# Nanobody variants against a RelE/ParE family toxin

The target is a type II toxin-antitoxin system RelE/ParE family toxin from Burkholderiales.

Target sequence: MKPIRRRPAAMDDMVRQVAYRRRAAGAASAARLVDEMAACLRSISEAPGAGSRRIGQLLGVADLQWKRVGATRLWFWYVDEPDFVDLIRLVSTDQLPRQAMLPSDWH

Starting nanobody, numbered sequentially along the chain: EVQLVESGGGLVQPGGSLRLSCAASGFIFFISTIGWFRQAPGQEREFVAWIRIEFGETYYSDSAKGRFTISRDNAKNTVYLQMNSLKPEDTGVYFCAKSDRYYAGEESFGSWGQGTQVTVSS

Predicted structure:
């Protein structure tokens, strides 16, 4: 399990998304989102090189990877460093250019 | 297409100051690492500074530390280089560059502007 360094902005992203889900769909839905985020982060920690680099290729940032949170539109953006994973942001595909939403990144 | 447009160069006396600007477009700014390099005639291009845009983390060459400050304005998609206490040795063409990696090294910069001339002379 490679340790994950959680940048303040990524932590803030997580808090905002959970709070939004609680307001929009209730406490039970927000709790499930928290569980899905935790599962995604565990997957990243266990296999940090297994994320998709397609977002990095599109954006010209070759070492950037992303991994989808469950079946949501939310993706953790991260870089796999030798000693830790640097967790940069949690980003919704609603916030991305159309090119970054290539169907192949969903499977 | 990545576009980087430098401005703010000019002639200044030793001890003077200049602020260079780099207007960026054609890529997602917040996830980028943007740097400044310089080149004197007959010399190889030399690293000056870079900044990771999202978090504002900065790195400076030894020659830049204490005299130069790199910064950014996310609203304007612009990176700045504030150069103080300028010396004749700082003369050269200053280039803005975008790294191909989030964790940049001097060799990771693959997209370049056209440059702006800085001349430090009496």
């Amino acid at each position: 399990m490679k340790p994950i360094r959680r940048r303040p902005a990524a932590m803030d992203d997580m808090v905002r998304q959970v709070a939004y889900r609680r307001r929009a769909a209730g406490a039970a839905s927000a709790a499930r989102l928290v569980d899905e985020m935790a599962a995604c982060l565990r997957s990243i920690s266990e296999a940090p090189g297994a994320g998709s680099r397609r977002i990095g290729q599109l954006l010209g940032v070759a070492d950037l990877q992303w991994k989808r949170v469950g079946a949501t539109r939310l993706w953790f953006w991260y870089v796999d460093e030798p000693d830790f994973v640097d967790l940069i942001r949690l980003v919704s595909t609603d916030q991305l250019p159309r090119q970054a939403m290539l169907p192949s990144d969903w499977h | 297409e990545v576009q980087l447009v430098e401005s703010g160069g000019g002639l200044v006396q030793p001890g003077g100051s200049l602020r260079l600007s780099c207007a960026a477009s054609g890529f997602i700014f917040f996830i980028s690492t943007i740097g400044w390099f310089r080149q004197a005639p007959g010399q190889e291009r030399e690293f000056v500074a870079w900044i990771r845009i999202e978090f504002g983390e900065t790195y400076y060459s030894d020659s830049a530390k204490g005299r130069f400050t790199i910064s950014r304005d996310n609203a304007k998609n612009t990176v700045y280089l504030q150069m103080n206490s300028l010396k004749p040795e700082d003369t050269g063409v200053y280039f803005c560059a975008k790294s191909d990696r989030y964790y940049a090294g001097e060799e990771s910069f693959g997209s370049w502007g056209q440059g702006t001339q800085v001349t430090v002379s009496s």

All structures and effects on binding come from computed models of the complex, not from measurements.

## Trial 1: D100E and Y102R

The starting nanobody is the first incumbent, or running best. In its CDR3, D100 forms a backbone-to-backbone hydrogen bond with target A62, while Y102 bonds through its backbone to target D63 and rests against V79 and I88. D100E with Y102R ranks far worse.

No reliable pose emerges. A plausible cause is the exchange of an aromatic ring for a charged group on a hydrophobic patch.

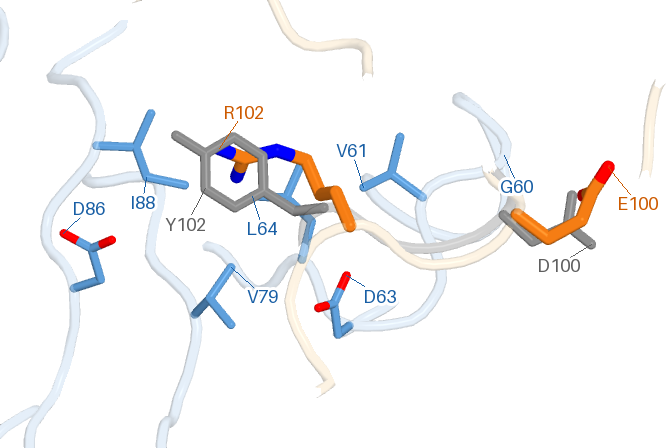
D100E and Y102R laid onto the incumbent's pose, with old side chains gray, new ones orange and target residues, including V79 and I88, blue. In every panel, a dashed line is a polar contact in that particular model; the text goes by what most predictions agree on, which may be fewer bonds.

## Trial 2: E54W and F55W

In CDR2, E54 forms a salt bridge with target R89, and F55 lies against target R7, A9 and I88. The calculation strongly disfavors replacing both with tryptophan.

The nanobody cannot be placed with confidence. Loss of the charge pair, crowding by the larger rings, or both could be responsible.

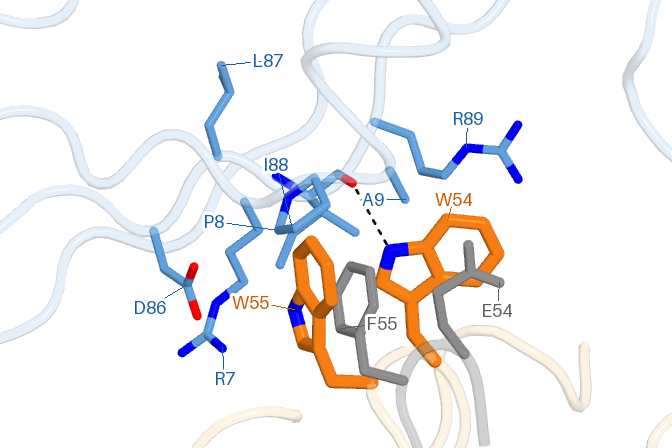
E54W and F55W near target R7, A9, I88 and R89.

## Trial 3: E57D and Y103R

Binder E57 pairs with target R7, while binder Y103 touches target E81 and bonds through its backbone to D63. With E57D and Y103R, the ranking is about the same, and the incumbent stays.

D57 keeps the salt bridge. R103 keeps the backbone bond, pairs with target E81 and reaches P82. Elsewhere, binder F30 gains target R89 and binder F55 loses target A9. The added charge pair may merely compensate for the missing ring.

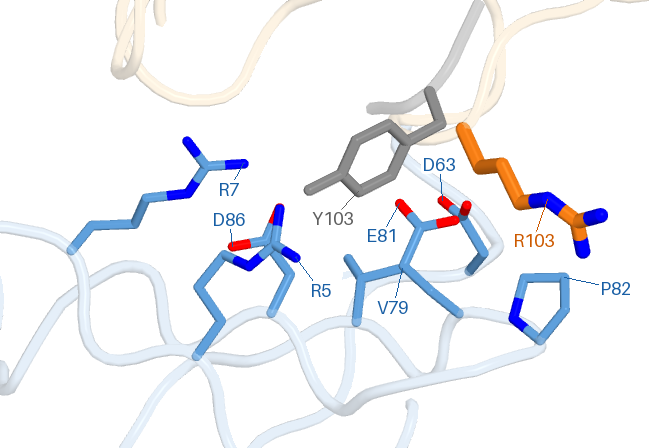
Y103R near target D63, E81 and P82.

## Trial 4: I31V and Y103F

I31V shortens a CDR1 side chain that sits against target L64, W77 and I88, and Y103F removes the hydroxyl from the ring beside target E81. The variant ranks worse.

Its pose is uncertain. Reduced hydrophobic contact and the loss of a polar group are both possible causes.

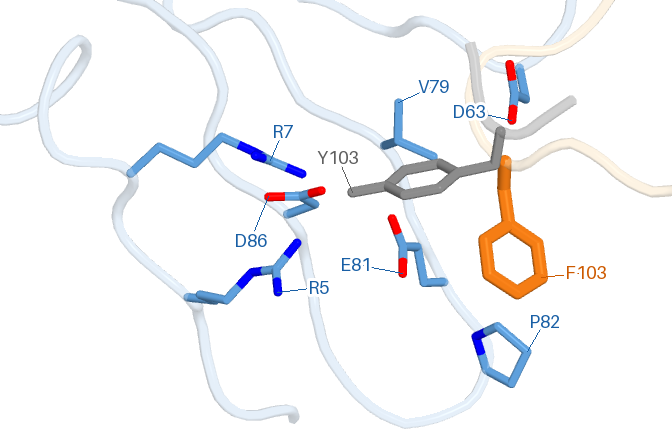
Y103F near target V79, E81 and D86.

## Trial 5: I28V and Y102T

Binder I28 contacts target L59 and P97, and binder Y102 covers target V79 and I88. Shrinking them to valine and threonine is heavily disfavored by the calculation.

The model yields no dependable contacts. Threonine probably cannot span the patch as tyrosine does, although I28V may contribute.

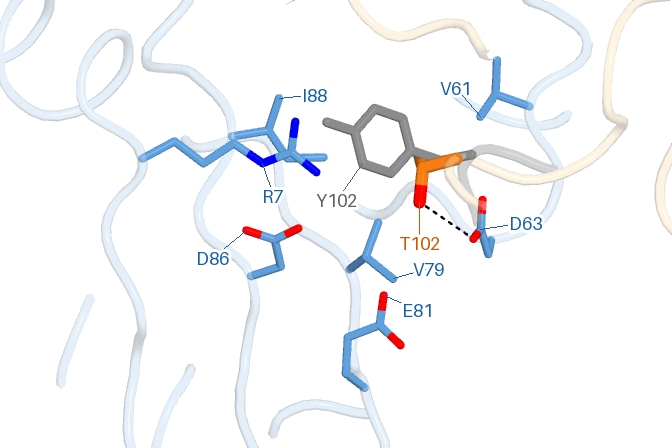
Y102T near target D63, V79 and I88.

## Trial 6: F30S and Y103R

F30S removes a CDR1 ring that leans on target W77, and Y103R again replaces the tyrosine next to target E81. The variant ranks roughly level with the incumbent and is not kept.

S30 makes no persistent contact, while R103 pairs with target E81 and touches V79 and P82. Binder I31 trades target L64 and I88 for L59 and V61. The F30 ring appears dispensable in this combination.

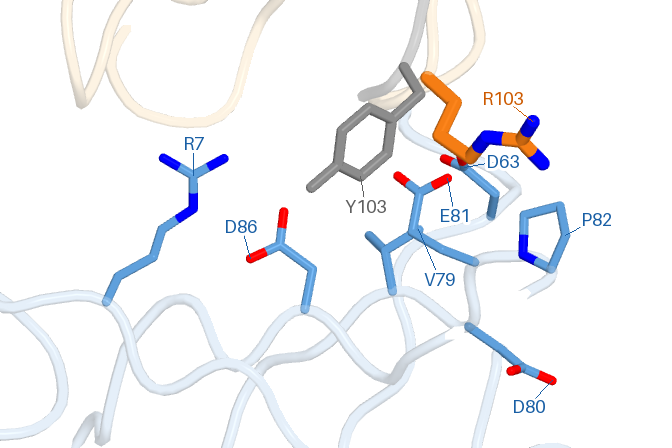
Y103R near target V79, E81 and P82.

## Trial 7: I31A and D100F

I31A trims the side chain facing target L64, W77 and I88 to a methyl group, and D100F adds a ring where the binder backbone meets target A62. Together they rank far worse.

No pose is trustworthy. Alanine may leave the hydrophobic site underfilled, but this trial alone cannot separate the replacements.

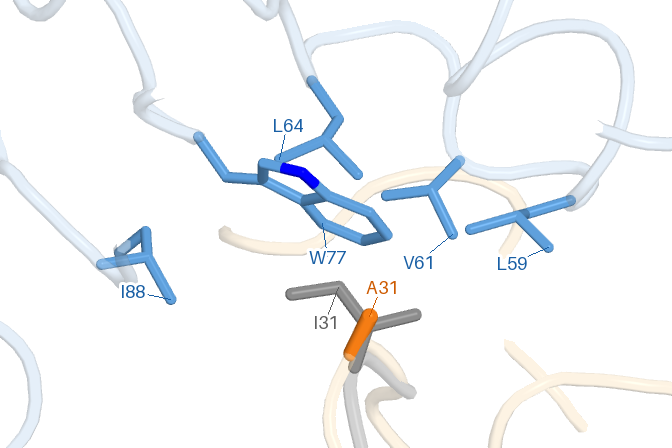
I31A near target L64, W77 and I88.

## Trial 8: D100S and Y102R

Serine replaces binder D100, the backbone partner of target A62, and arginine replaces binder Y102 over target V79 and I88. The calculation disfavors the pair.

The placement is again unresolved. Y102R has now lost ground alongside different residues at position 100, which casts suspicion on the arginine.

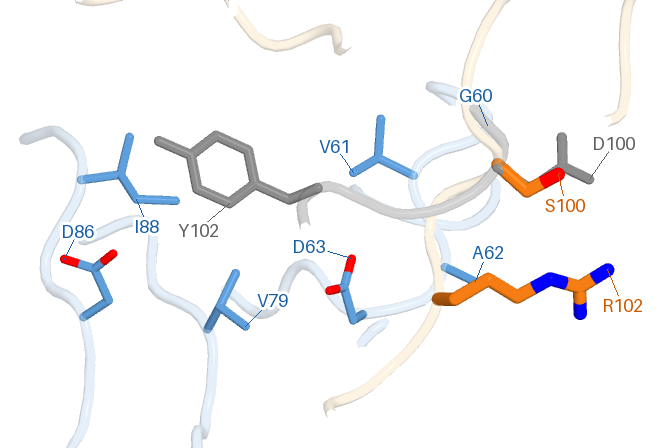
D100S and Y102R laid onto the incumbent's pose, near target A62, V79 and I88.

## Trial 9: D100F and R101N

Binder D100 bonds to the backbone of target A62, and its neighbor R101 rests on target D63. D100F with R101N leaves the ranking essentially unchanged, so the incumbent stands.

F100 preserves the backbone bond, and N101 hydrogen-bonds to the backbone of target D63. Binder Y102 gains a bond to target R7, while packing on target W77 and R89 is lost. A backbone contact can plausibly tolerate varied side chains, which points to I31A as the likelier problem in trial 7.

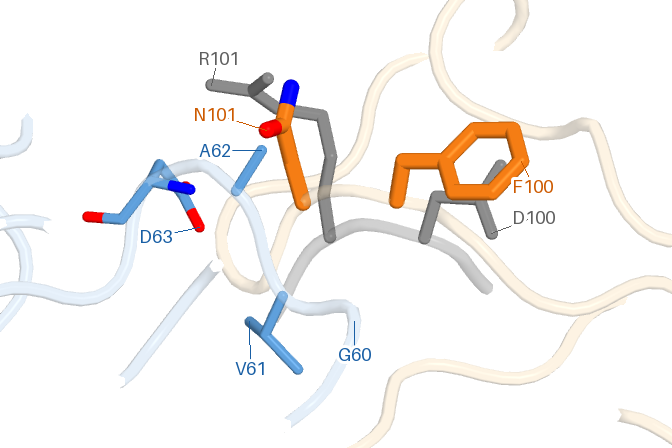
D100F and R101N near target A62 and D63.

## Trial 10: K98L and Y102H

Binder K98 donates a hydrogen bond to the backbone of target G60, and binder Y102 lies over target V79 and I88. With leucine and histidine in their places, the design ranks far worse.

The complex is not reliably modelled. The leucine side chain cannot donate that bond, and histidine is smaller and more polar than tyrosine, so either could matter.

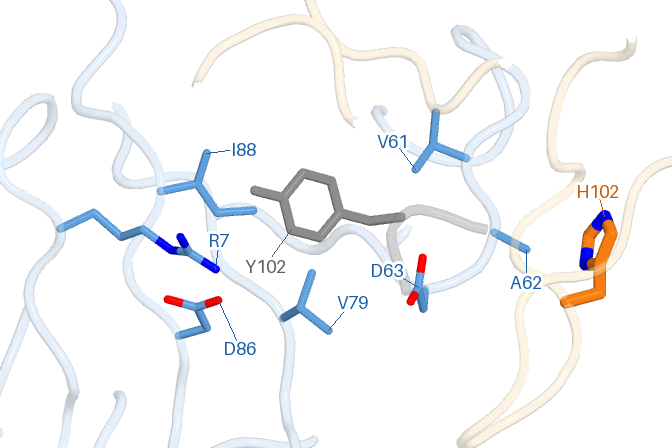
Y102H laid onto the incumbent's pose, near target V79 and I88.

## Trial 11: D100S and G110S

Both replacements put serine in CDR3, at D100, which bonds to target A62, and at G110, which has no lasting target contact. The variant is favored by the calculation and becomes the incumbent.

S100 retains the backbone bond, and S110 stays out of regular contact. Binder Y102 gains a hydrogen bond to target R7, while binder I31 and E54 stop packing against target W77 and R89, respectively. Similar shifts brought no benefit in trial 9, so the contacts do not explain the gain.

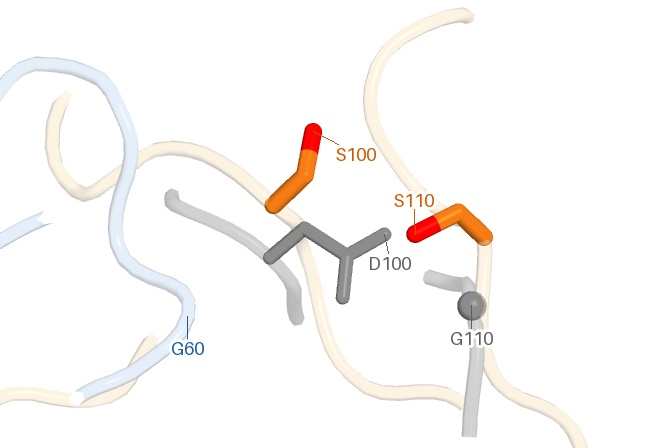
D100S and G110S, shown with target G60.

## Trial 12: I53P and F55G

In CDR2, I53 has no stable partner on the target, whereas F55 touches target R7, A9 and I88. I53P with F55G ranks better, and both are carried forward.

Neither new residue engages the target consistently, but binder Y102 now reaches target D86. Proline restricts the backbone and glycine frees it, so a change in loop shape may outweigh the lost packing.

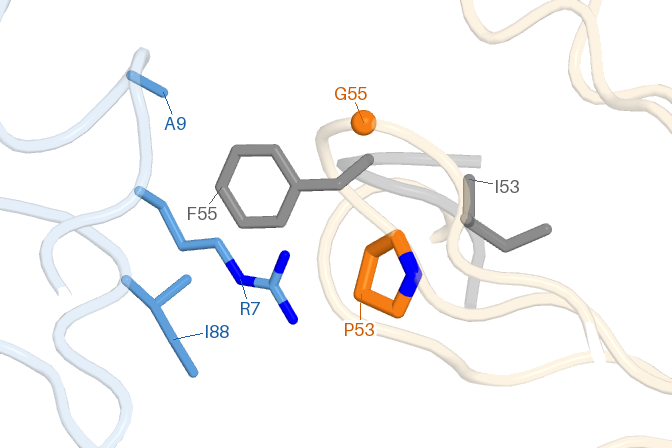
I53P and F55G, shown with target R7, A9 and I88.

## Trial 13: S32R and G55F

S32R lengthens a CDR1 residue that only grazes target V61, and G55F restores a ring where glycine makes no sustained contact. This combination ranks worse than the incumbent.

R32 hydrogen-bonds to the backbone of target L59 and lies against V61, while F55 meets target P8. Binder F30 gains target R89, but binder K98 loses its bond to target G60. The ring does not recover its former contacts and may suit this loop poorly.

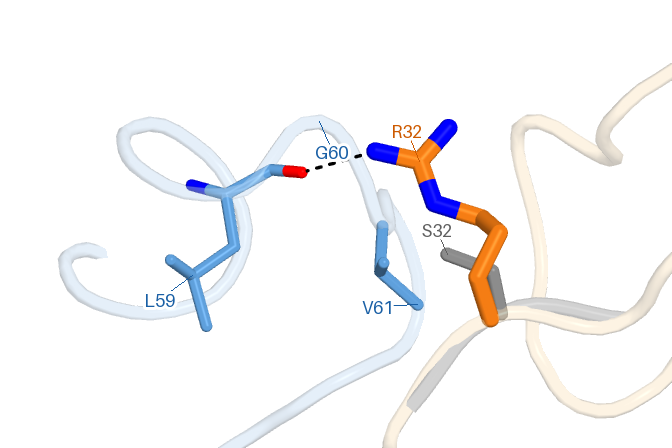
S32R near target L59, G60 and V61.

## Trial 14: S32R and P53I

Arginine again replaces binder S32 at the edge of target V61, and binder P53, which has no firm target contact, returns to isoleucine. The calculation favors this variant, making it the incumbent.

R32 bonds to the backbone of target L59. Binder E54 gains a backbone hydrogen bond to target R7 and contact with I88, and binder F30 reaches target R89. Binder R52 loses a like-charge approach to target R5, along with salt bridges to E81 and D86. The comparison suggests that G55F was the liability in trial 13 and that proline is unnecessary, though neither replacement here is tested alone.

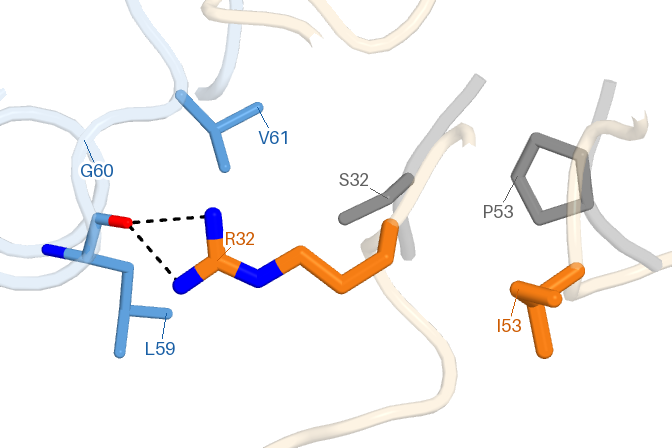
S32R and P53I, shown with target L59, G60 and V61.

## Trial 15: E54D and Y103S

Binder E54 now contacts target R7 and I88 and pairs with R89. Binder Y103 lies against target V79, E81, F84 and D86 and hydrogen-bonds to D86. Shortening them to aspartate and serine ranks far worse.

D54 loses the salt bridge and merely brushes target R7, A9 and I88. S103 keeps its backbone bond to target D63 and bonds to E81, but the ring's packing is gone. Both replacements probably lack the necessary reach, and new contacts between binder Y102 and target R7 do not compensate.

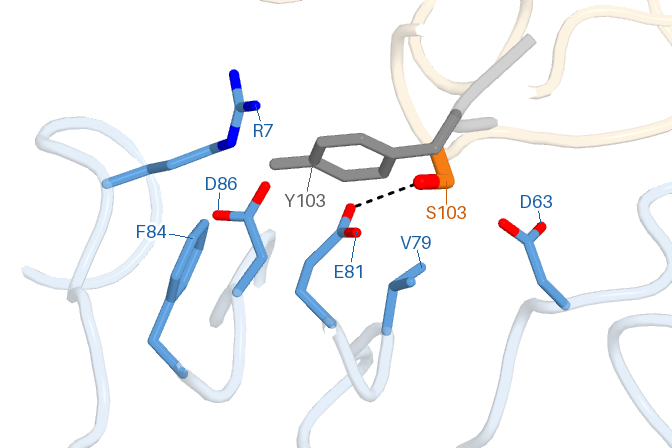
Y103S near target V79, E81, F84 and D86.

## Trial 16: I31N and R52E

I31N places an amide against target L64, W77 and I88, and R52E reverses a positive binder charge close to target R7. The pair is strongly disfavored by the calculation.

No credible pose results. Any relief of repulsion may be outweighed by a polar group in the hydrophobic site, though R52E could itself be harmful.

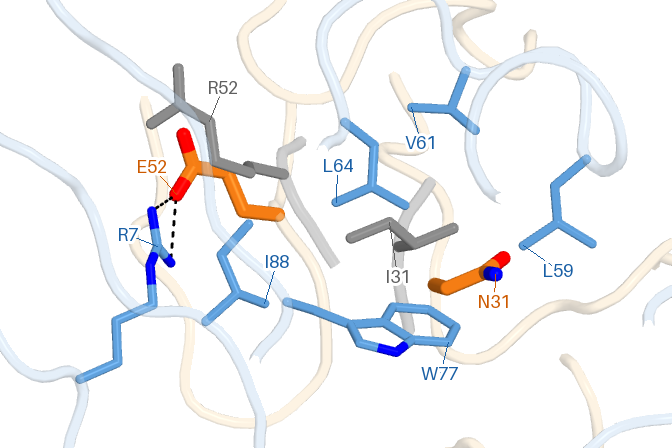
I31N and R52E near target R7, L64, W77 and I88.

## Trial 17: R101Y and Y103F

R101Y changes the binder residue resting on target D63, and Y103F removes the hydroxyl from the tyrosine bonded to target D86. The variant ranks far worse, and the incumbent is retained.

Its contacts cannot be assigned reliably. Each replacement removes a positive charge or a hydrogen-bond donor beside an acidic target residue, which may explain the drop.

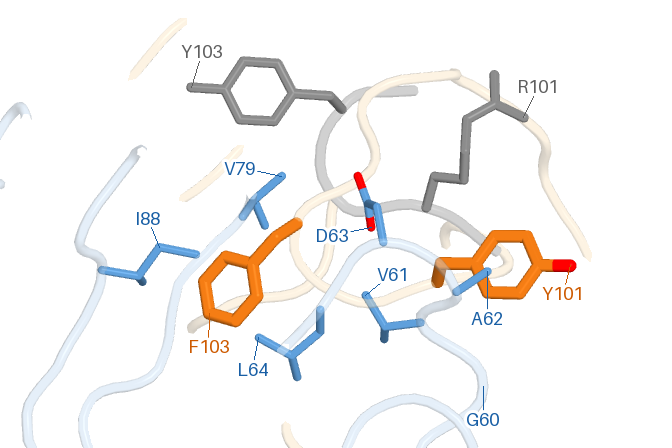
R101Y and Y103F laid onto the incumbent's pose, near target D63, V79 and I88.

## The design with S32R, F55G, D100S and G110S

The trial 14 variant is the best overall. It ranks far better than the start, and its interface is predicted with confidence.

Final sequence: EVQLVESGGGLVQPGGSLRLSCAASGFIFFIRTIGWFRQAPGQEREFVAWIRIEGGETYYSDSAKGRFTISRDNAKNTVYLQMNSLKPEDTGVYFCAKSSRYYAGEESFSSWGQGTQVTVSS

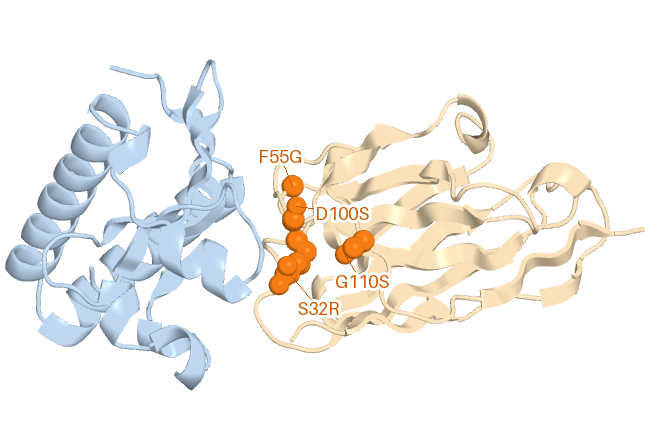
The final complex, with the target pale blue, the binder pale orange and side chains that differ from the start as orange spheres.

## What the predictions favor

The predictions favor hydrophobic cover for target L64, W77, V79 and I88, supplied by binder I31 and Y102. Every variant altering either residue ranks worse, although each carries a second replacement. The CDR3 backbone bonds to target A62 and D63, and binder position 100 accepts aspartate, serine or phenylalanine. Binder position 103 appears to need a long side chain with a polar end, tyrosine or arginine, near target E81.

In CDR2, the models favor glutamate at 54 to reach target R89, glycine at 55, and an acidic residue at 57 facing target R7. In CDR1, the best design uses R32 to reach the backbone of target L59, while F30 seems replaceable.

For predicted affinity, the replacements to avoid are smaller or polar residues at binder position 31, loss of tyrosine at 102, phenylalanine or serine at 103, aspartate at 54, and bulky rings at 54 and 55.